Interviewer: The target is an A-factor biosynthesis hotdog domain-containing protein.

Target sequence: MPLEPLEPLESLESLIREAKEGLSFDRTVSRRLVHRASVTEVFLTDAAVAGTDRFLVGAQLPRNHALYRPEETGQADFMLLVEAVRQAGIFLSHRYHDVPLGHHFIFKALSLRISDPAALRVGGGPLPVVLDVKVVTPAGGRNPRRFDARFDMVIEVGGRECARASAGVTVIDGVRYGRLRQRGRTAQPAARPAPPVGSGEEGRGVLLPVAGAPGTWQLLVDPTHPGYFEHPSDHVPGMLLLEAFRQAALLTGRAAGGAGGEPGAGFPVSLASLDAEFAVFGELAEAVTVEATATGDGRVRLSATQGTRVLATAVARRAA

Starting binder: MSKYEKIHKRIEIAFVRLLIRIKKKLRENPGDNEEMWELYYKLESEVHKFLFEAYEEIERKKER

A model of the two together, with the target as the first chain:
């Protein structure tokens, strides 16, 4: 059979569009590749290489997630996108960057900005999304004991950008992880109060107000919680800290009278963005204090601390 | 852009096109083809590894 003449080179843009259209949403990736114990918690469905440092990831956002139900405005919950970003970073590390299963992921930073809330409207079924990911790794070759990467993502629904995200990770082997955890425990000061356990009434609330201290809460940490401890953890889960930051930011908007002044008259009910940095792992046996300070224009500065240790900080912007 | 960067870019496009076309063929011919999917994903991984290593070598030469 004679070879066909070479076609004129297609633009990279045309190839990428074709690759996105070819993503499947019919089954999940392996739960092990996204660090979930339950297959029902796996949002990622497919991926494709789109270039040397570029990958396309398909995910399907559930409508009926136990933690993350559609917002009052009808959009998919902000934290569903955050979880998809987390899963994409973990998956791409394992699948395409030779990170072994069993290595420990330390997220250094995670950010998400909603570009177009209308694109996130939940219809009659789960919401398929595409994450268009650029991976930035350090120059100078591969370190077999450590993987560092930043994942910069454009998130699309139906070919429309709906959000942008970034995640920064360091991944280390078990020996180095053990040293890191020993160092953290050795640095603990005198005994601190145990964290409060969760309230059954709210079901989803993770913050307990501190009497006499507006803008300050204790984090409810329940290691038996089926969502935030979907699998065992030796530290406070990052997703629990991010939910705490969301709730604190929204509560701070209510307490400050909101941009509209009256409840229900433009009072914030969702986030437009969250930019978080994680400094050290939170110890399960110690109380975590969450603080929030409104800084104007819908911005809230957030921190989570255990004594003098800062676990994480963030800046949130509330939706108009 | 250096000569080697241009060559790398052309090879990148050719490999991405190849992967897209193979994946499309596998989807259009469903059935008892699990082994072919396994071979495809091995190929995809090796293609990415080659592109990344070639890029790193080009960048390393620029630092000298």
């Amino acid at each position: 059979m004679p070879l066909e003449p070479l076609e004129p080179l297609e633009s990279l843009e045309s190839l990428i569009r074709e690759a996105k259209e070819g993503l499947s949403f019919d089954r999940t990736v392996s739960r092990r590749l996204v660090h979930r114990a339950s297959v029902t918690e796996v949002f990622l469905t497919d991926a494709a290489v789109a270039g040397t440092d570029r990958f396309l990831v398909g995910a399907q956002l559930p409508r009926n997630h136990a933690l993350y139900r559609p917002e009052e405005t009808g959009q998919a919950d902000f934290m569903l996108l955050v979880e998809a970003v987390r899963q994409a970073g973990i998956f791409l590390s394992h699948r395409y960057h030779d990170v072994p299963l069993g290595h420990h992921f330390i997220f250094k930073a995670l950010s998400l900005r909603i570009s177009d809330p209308a694109a996130l409207r939940v219809g009659g079924g789960p919401l398929p999304v595409v994450l268009d990911v650029k991976v930035v790794t350090p120059a100078g070759g591969r370190n077999p004991r450590r993987f560092d990467a930043r994942f910069d993502m454009v998130i699309e629904v139906g070919g429309r950008e709906c959000a942008r995200a970034s995640a920064g990770v360091t991944v280390i082997d078990g020996v180095r992880y053990g040293r890191l955890r020993q160092r953290g425990r050795t640095a603990q000061p005198a005994a601190r109060p145990a964290p409060p356990v969760g309230s059954g009434e709210e079901g989803r609330g993770v913050l307990l107000p501190v009497a006499g201290a507006p803008g300050t809460w204790q984090l409810l940490v329940d290691p038996t919680h089926p969502g935030y401890f979907e699998h065992p953890s030796d530290h406070v889960p990052g997703m629990l800290l991010l939910e705490a930051f969301r709730q604190a930011a929204l509560l701070t908007g209510r307490a400050a009278g909101g941009a509209g002044g009256e409840p229900g008259a433009g009072f914030p009910v969702s986030l437009a963005s969250l930019d978080a940095e994680f400094a050290v792992f939170g110890e399960l046996a110690e109380a975590v204090t969450v603080e929030a300070t409104a800084t104007g224009d819908g911005r809230v500065r957030l921190s989570a601390t255990q004594g003098t240790r800062v676990l994480a900080t963030a800046v949130a912007r509330r939706a108009a | 852009m250096s000569k080697y960067e241009k060559i790398h870019k052309r090879i990148e496009i050719a490999f991405v096109r190849l992967l897209i076309r193979i994946k499309k063929k596998l989807r259009e011919n469903p059935g008892d083809n699990e082994e072919m999917w396994e071979l495809y994903y091995k190929l995809e991984s090796e293609v990415h590894k080659f592109l990344f290593e070639a890029y790193e070598e080009i960048e390393r030469k620029k630092e000298r």

Designer: All structures and outcomes here are computed, not measured.

Interviewer: Is binding preserved with E34F/Y41L/E44L, on the binder's second helix?

Designer: No, predicted binding falls sharply, and no reliable pose emerges. In the starting design, E34 pairs with target R27, Y41 hydrogen-bonds to target R95's backbone, and E44 bonds to target V49, R95 and Y96. Hydrophobic replacements cannot supply the side-chain bonds, which may explain the loss.

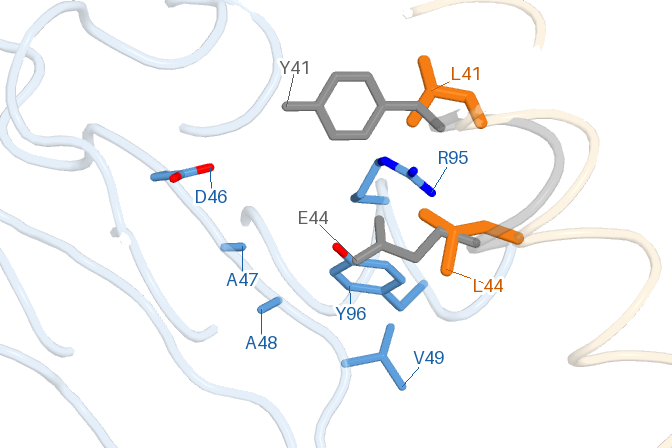
E44L and Y41L near target V49, R95 and Y96, with old side chains gray, new ones orange and target residues blue. In every panel, a dashed line is a polar contact in that particular model; a bond that most other predictions lack is treated as absent in the text.

Interviewer: Would E12F/E44Q/K49R tighten or loosen the grip?

Designer: Loosen it greatly, the prediction says. On the first helix, F12 packs against the target but loses glutamate's hydrogen bonds to target T52. Neutral Q44 gives up the target's R95 salt bridge and V49 backbone bond. R49 gains a salt bridge to target D98, apparently too little compensation.

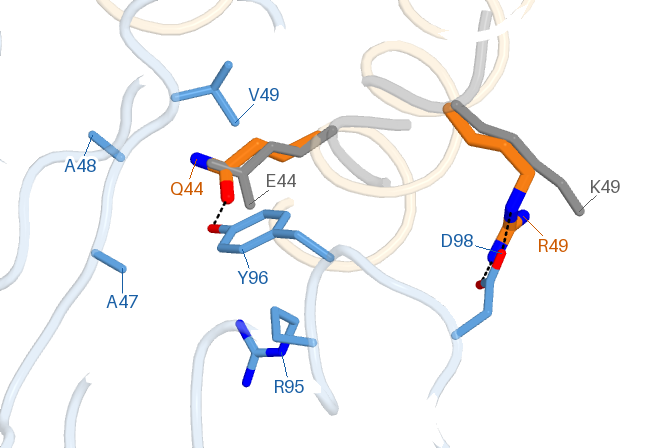
E44Q and K49R with target V49, R95, Y96 and D98.

Interviewer: Does E44D/S45K impair binding?

Designer: No, it improves predicted binding, and this candidate becomes the reference. The shorter D44 keeps all of glutamate's contacts, while K45 packs against target R95, which serine only grazed. Binder Y41 also gains a hydrogen bond to target D46. Either change could be responsible.

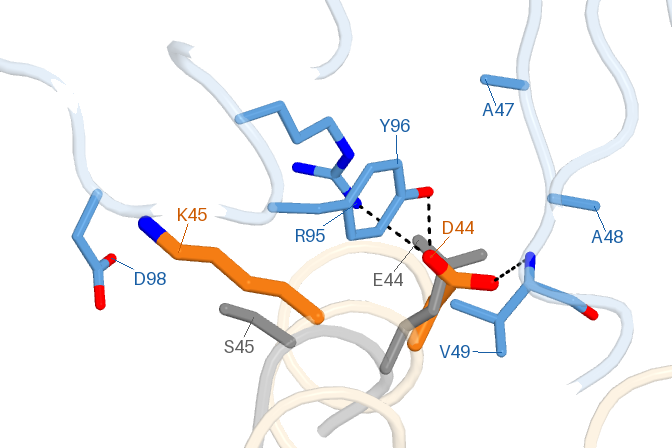
E44D and S45K with target V49, R95, Y96 and D98.

Interviewer: Does L51V/F52L bind more tightly than the reference?

Designer: No, it is expected to bind less tightly. V51 still meets target T52, but L52 hardly reaches target T52 and R142, where phenylalanine rested. The smaller side chains probably fill this end of the interface less well.

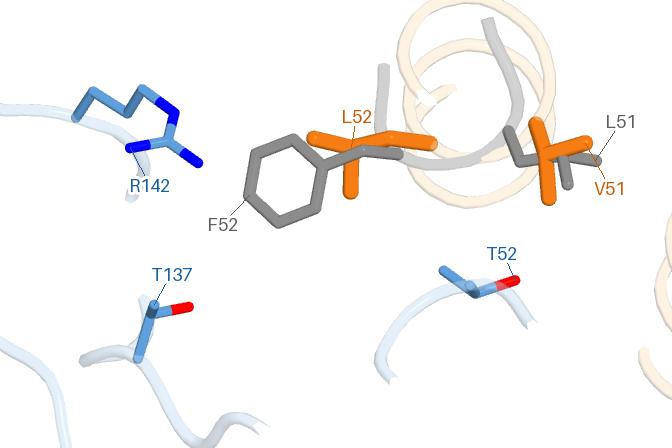
F52L and L51V with target T52, T137 and R142.

Interviewer: Does binding survive D44V/L51V?

Designer: It is greatly reduced in the prediction. V44 still lies against target V49 and Y96, but cannot hydrogen-bond to them or pair with target R95. V51 now only brushes target T52. Packing alone seems a poor substitute for aspartate's bonds.

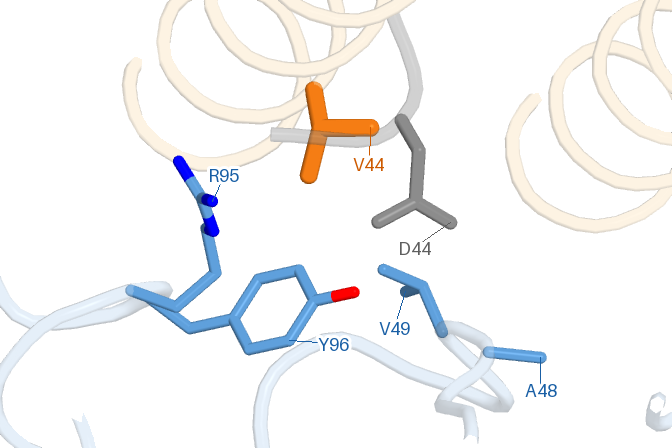
D44V with target V49, R95 and Y96.

Interviewer: Would R21Y/K23F strengthen or weaken the hold?

Designer: Weaken it severely, with no dependable pose predicted. Binder R21 has no steady target contact, but K23 bonds to the backbone of target G22 and pairs with target D46. Phenylalanine can do neither, making it the likelier cause.

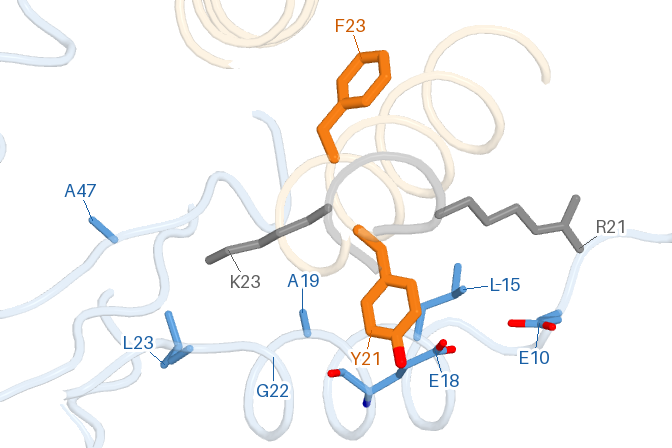
K23F and R21Y, laid onto the earlier pose, near target E18, A19 and G22.

Interviewer: Does R17K/Y41R/D44E harm binding?

Designer: Yes, predicted binding is impaired. K17 packs against target L15 as arginine did. R41, however, loses tyrosine's hydrogen bonds and brings positive charge close to target R95, suggesting repulsion. E44 lacks the R95 salt bridge here, although glutamate makes it in the starting design.

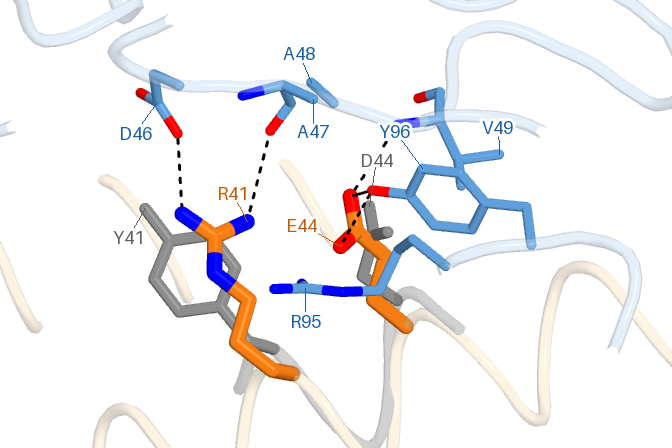
D44E and Y41R with target D46, V49, R95 and Y96.

Interviewer: Is I13V/I20R/L51G a tighter binder than the reference?

Designer: No, the prediction is far weaker and gives no trustworthy pose. Binder I13 makes only glancing contact, but I20 nestles against target L15, E18 and A19, where a long, charged arginine may not fit. Glycine at 51 removes the side chain touching target T52 and could destabilize the helix.

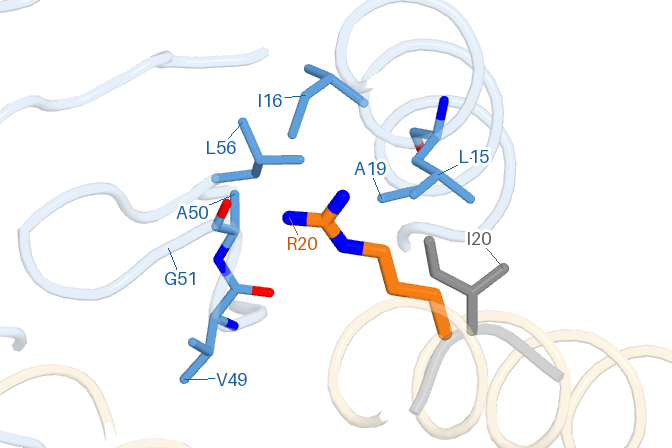
I20R, laid onto the earlier pose, near target L15, A19 and A50.

Interviewer: Is binding maintained with Y41E/L51I?

Designer: No, computed binding is reduced. E41 keeps the backbone bond with target R95 but loses the hydrogen bond to target D46, a fellow acid. I51 packs against target G51 and T52, while binder D44 loses its bond to target V49. Those lost bonds may outweigh the added packing.

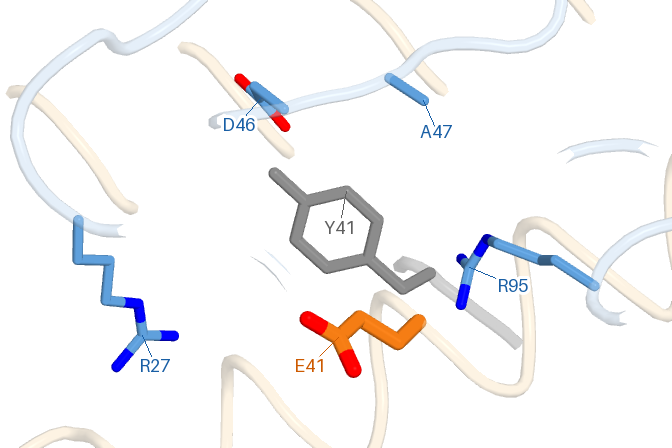
Y41E with target R27, D46 and R95.

Interviewer: Would H8Y/D44Q make the grip firmer or looser?

Designer: Much looser, as modelled. Y8 hydrogen-bonds to target T52, where histidine packed. Q44 keeps the bond to target Y96, but switches from the target's V49 backbone to A47 and loses the R95 salt bridge. Both candidates with Q44 fare badly, suggesting that the charge matters.

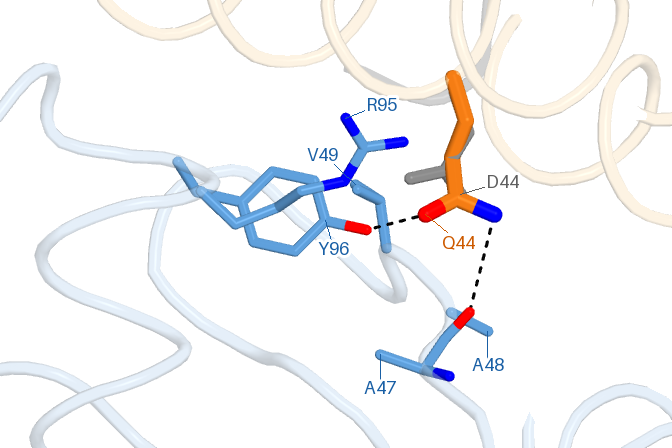
D44Q with target A47, V49, R95 and Y96.

Interviewer: Does D44Y/Y55N impair binding?

Designer: Yes, predicted binding weakens, and the pose shifts. Bulky Y44 packs against target V49, F55 and Y96 and bonds to the target's T52 backbone, abandoning aspartate's polar contacts. N55 has no steady contact, whereas tyrosine leaned on target T52.

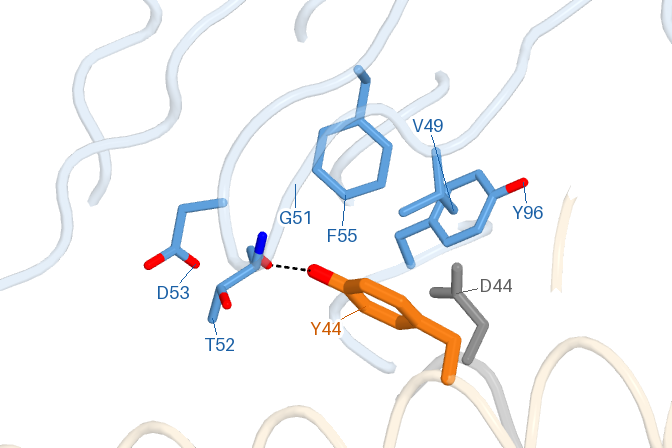
D44Y with target V49, T52, F55 and Y96, the old binder laid onto the new pose.

Interviewer: Does I20V/H48F/Y55N bind more tightly than the reference?

Designer: Yes, more tightly by prediction, and it becomes the reference. V20 keeps isoleucine's contacts, and N55 packs against target T52 this time. F48 gives up histidine's backbone hydrogen bonds but retains the packing against target V49, F55 and Y96, adding H97. That largely hydrophobic, aromatic pocket plausibly suits phenylalanine, though no candidate tests it alone.

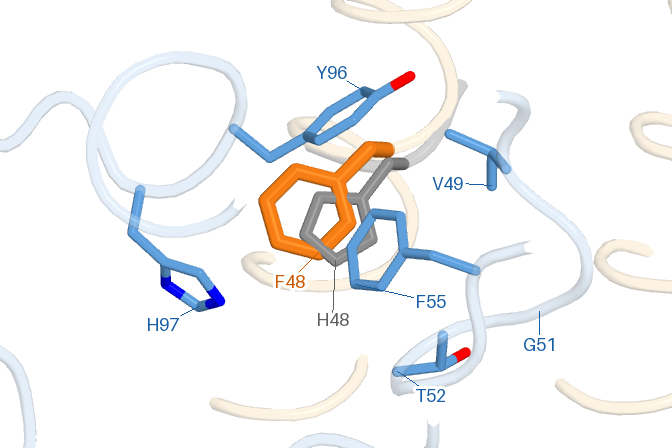
H48F with target V49, F55, Y96 and H97.

Interviewer: Is binding preserved with E12F/V16I?

Designer: No, it drops steeply in the prediction, leaving no credible pose. F12 cannot make glutamate's bonds to target T52, and I16 adds bulk where valine fits against target L15 and A50. Both candidates with F12 fare badly, though each carries other changes.

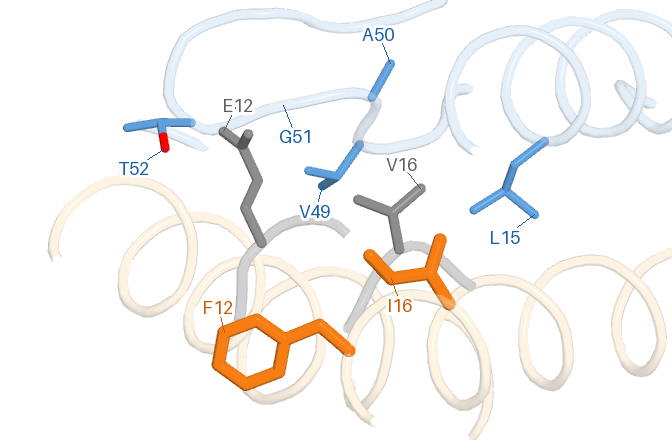
V16I and E12F with target L15, A50, G51 and T52.

Interviewer: Would E12Q/Y41I/K49R tighten or loosen the grip?

Designer: Loosen it greatly, according to the prediction. Q12 keeps glutamate's contacts with target G51 and T52, and R49 gains a salt bridge to target D98. I41 loses the hydrogen bonds to target D46 and R95. That is the clearest loss, but the contacts may not explain so large a drop.

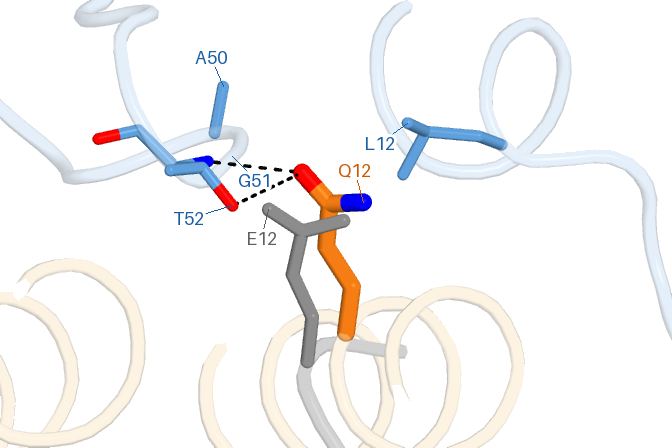
E12Q with target A50, G51 and T52.

Interviewer: Which design is best overall?

Designer: The one carrying E44D/S45K and I20V/H48F/Y55N, predicted to bind far better than the starting design: MSKYEKIHKRIEIAFVRLLVRIKKKLRENPGDNEEMWELYYKLDKEVFKFLFEANEEIERKKER

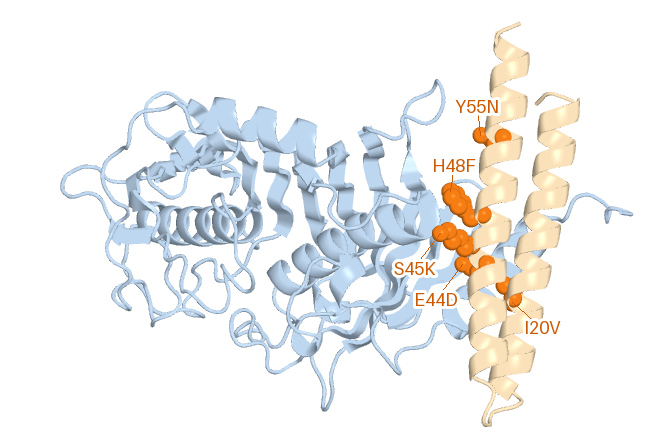
The final complex, with the target pale blue, the binder pale orange and side chains differing from the start as orange spheres.

Interviewer: What does this target want from a binder?

Designer: The predictions favor two helices combining snug packing with well-placed polar groups, though combined changes leave each position's share uncertain. On the first, they favor E12 bonding to target T52, compact hydrophobic residues at 16 and 20 against target L15, A19 and A50, and K23 pairing with target D46.

On the second, they favor Y41 bonding to target D46 and R95, an acid at 44 engaging target V49, R95 and Y96, and K45 lying along target R95 and pairing with D98. Binder F48 fills the aromatic pocket, while L51 and F52 cover target T52 and R142.

They disfavor neutral residues at binder position 44, replacing Y41, phenylalanine at 12 or 23, arginine at 20, and smaller side chains at 51 and 52.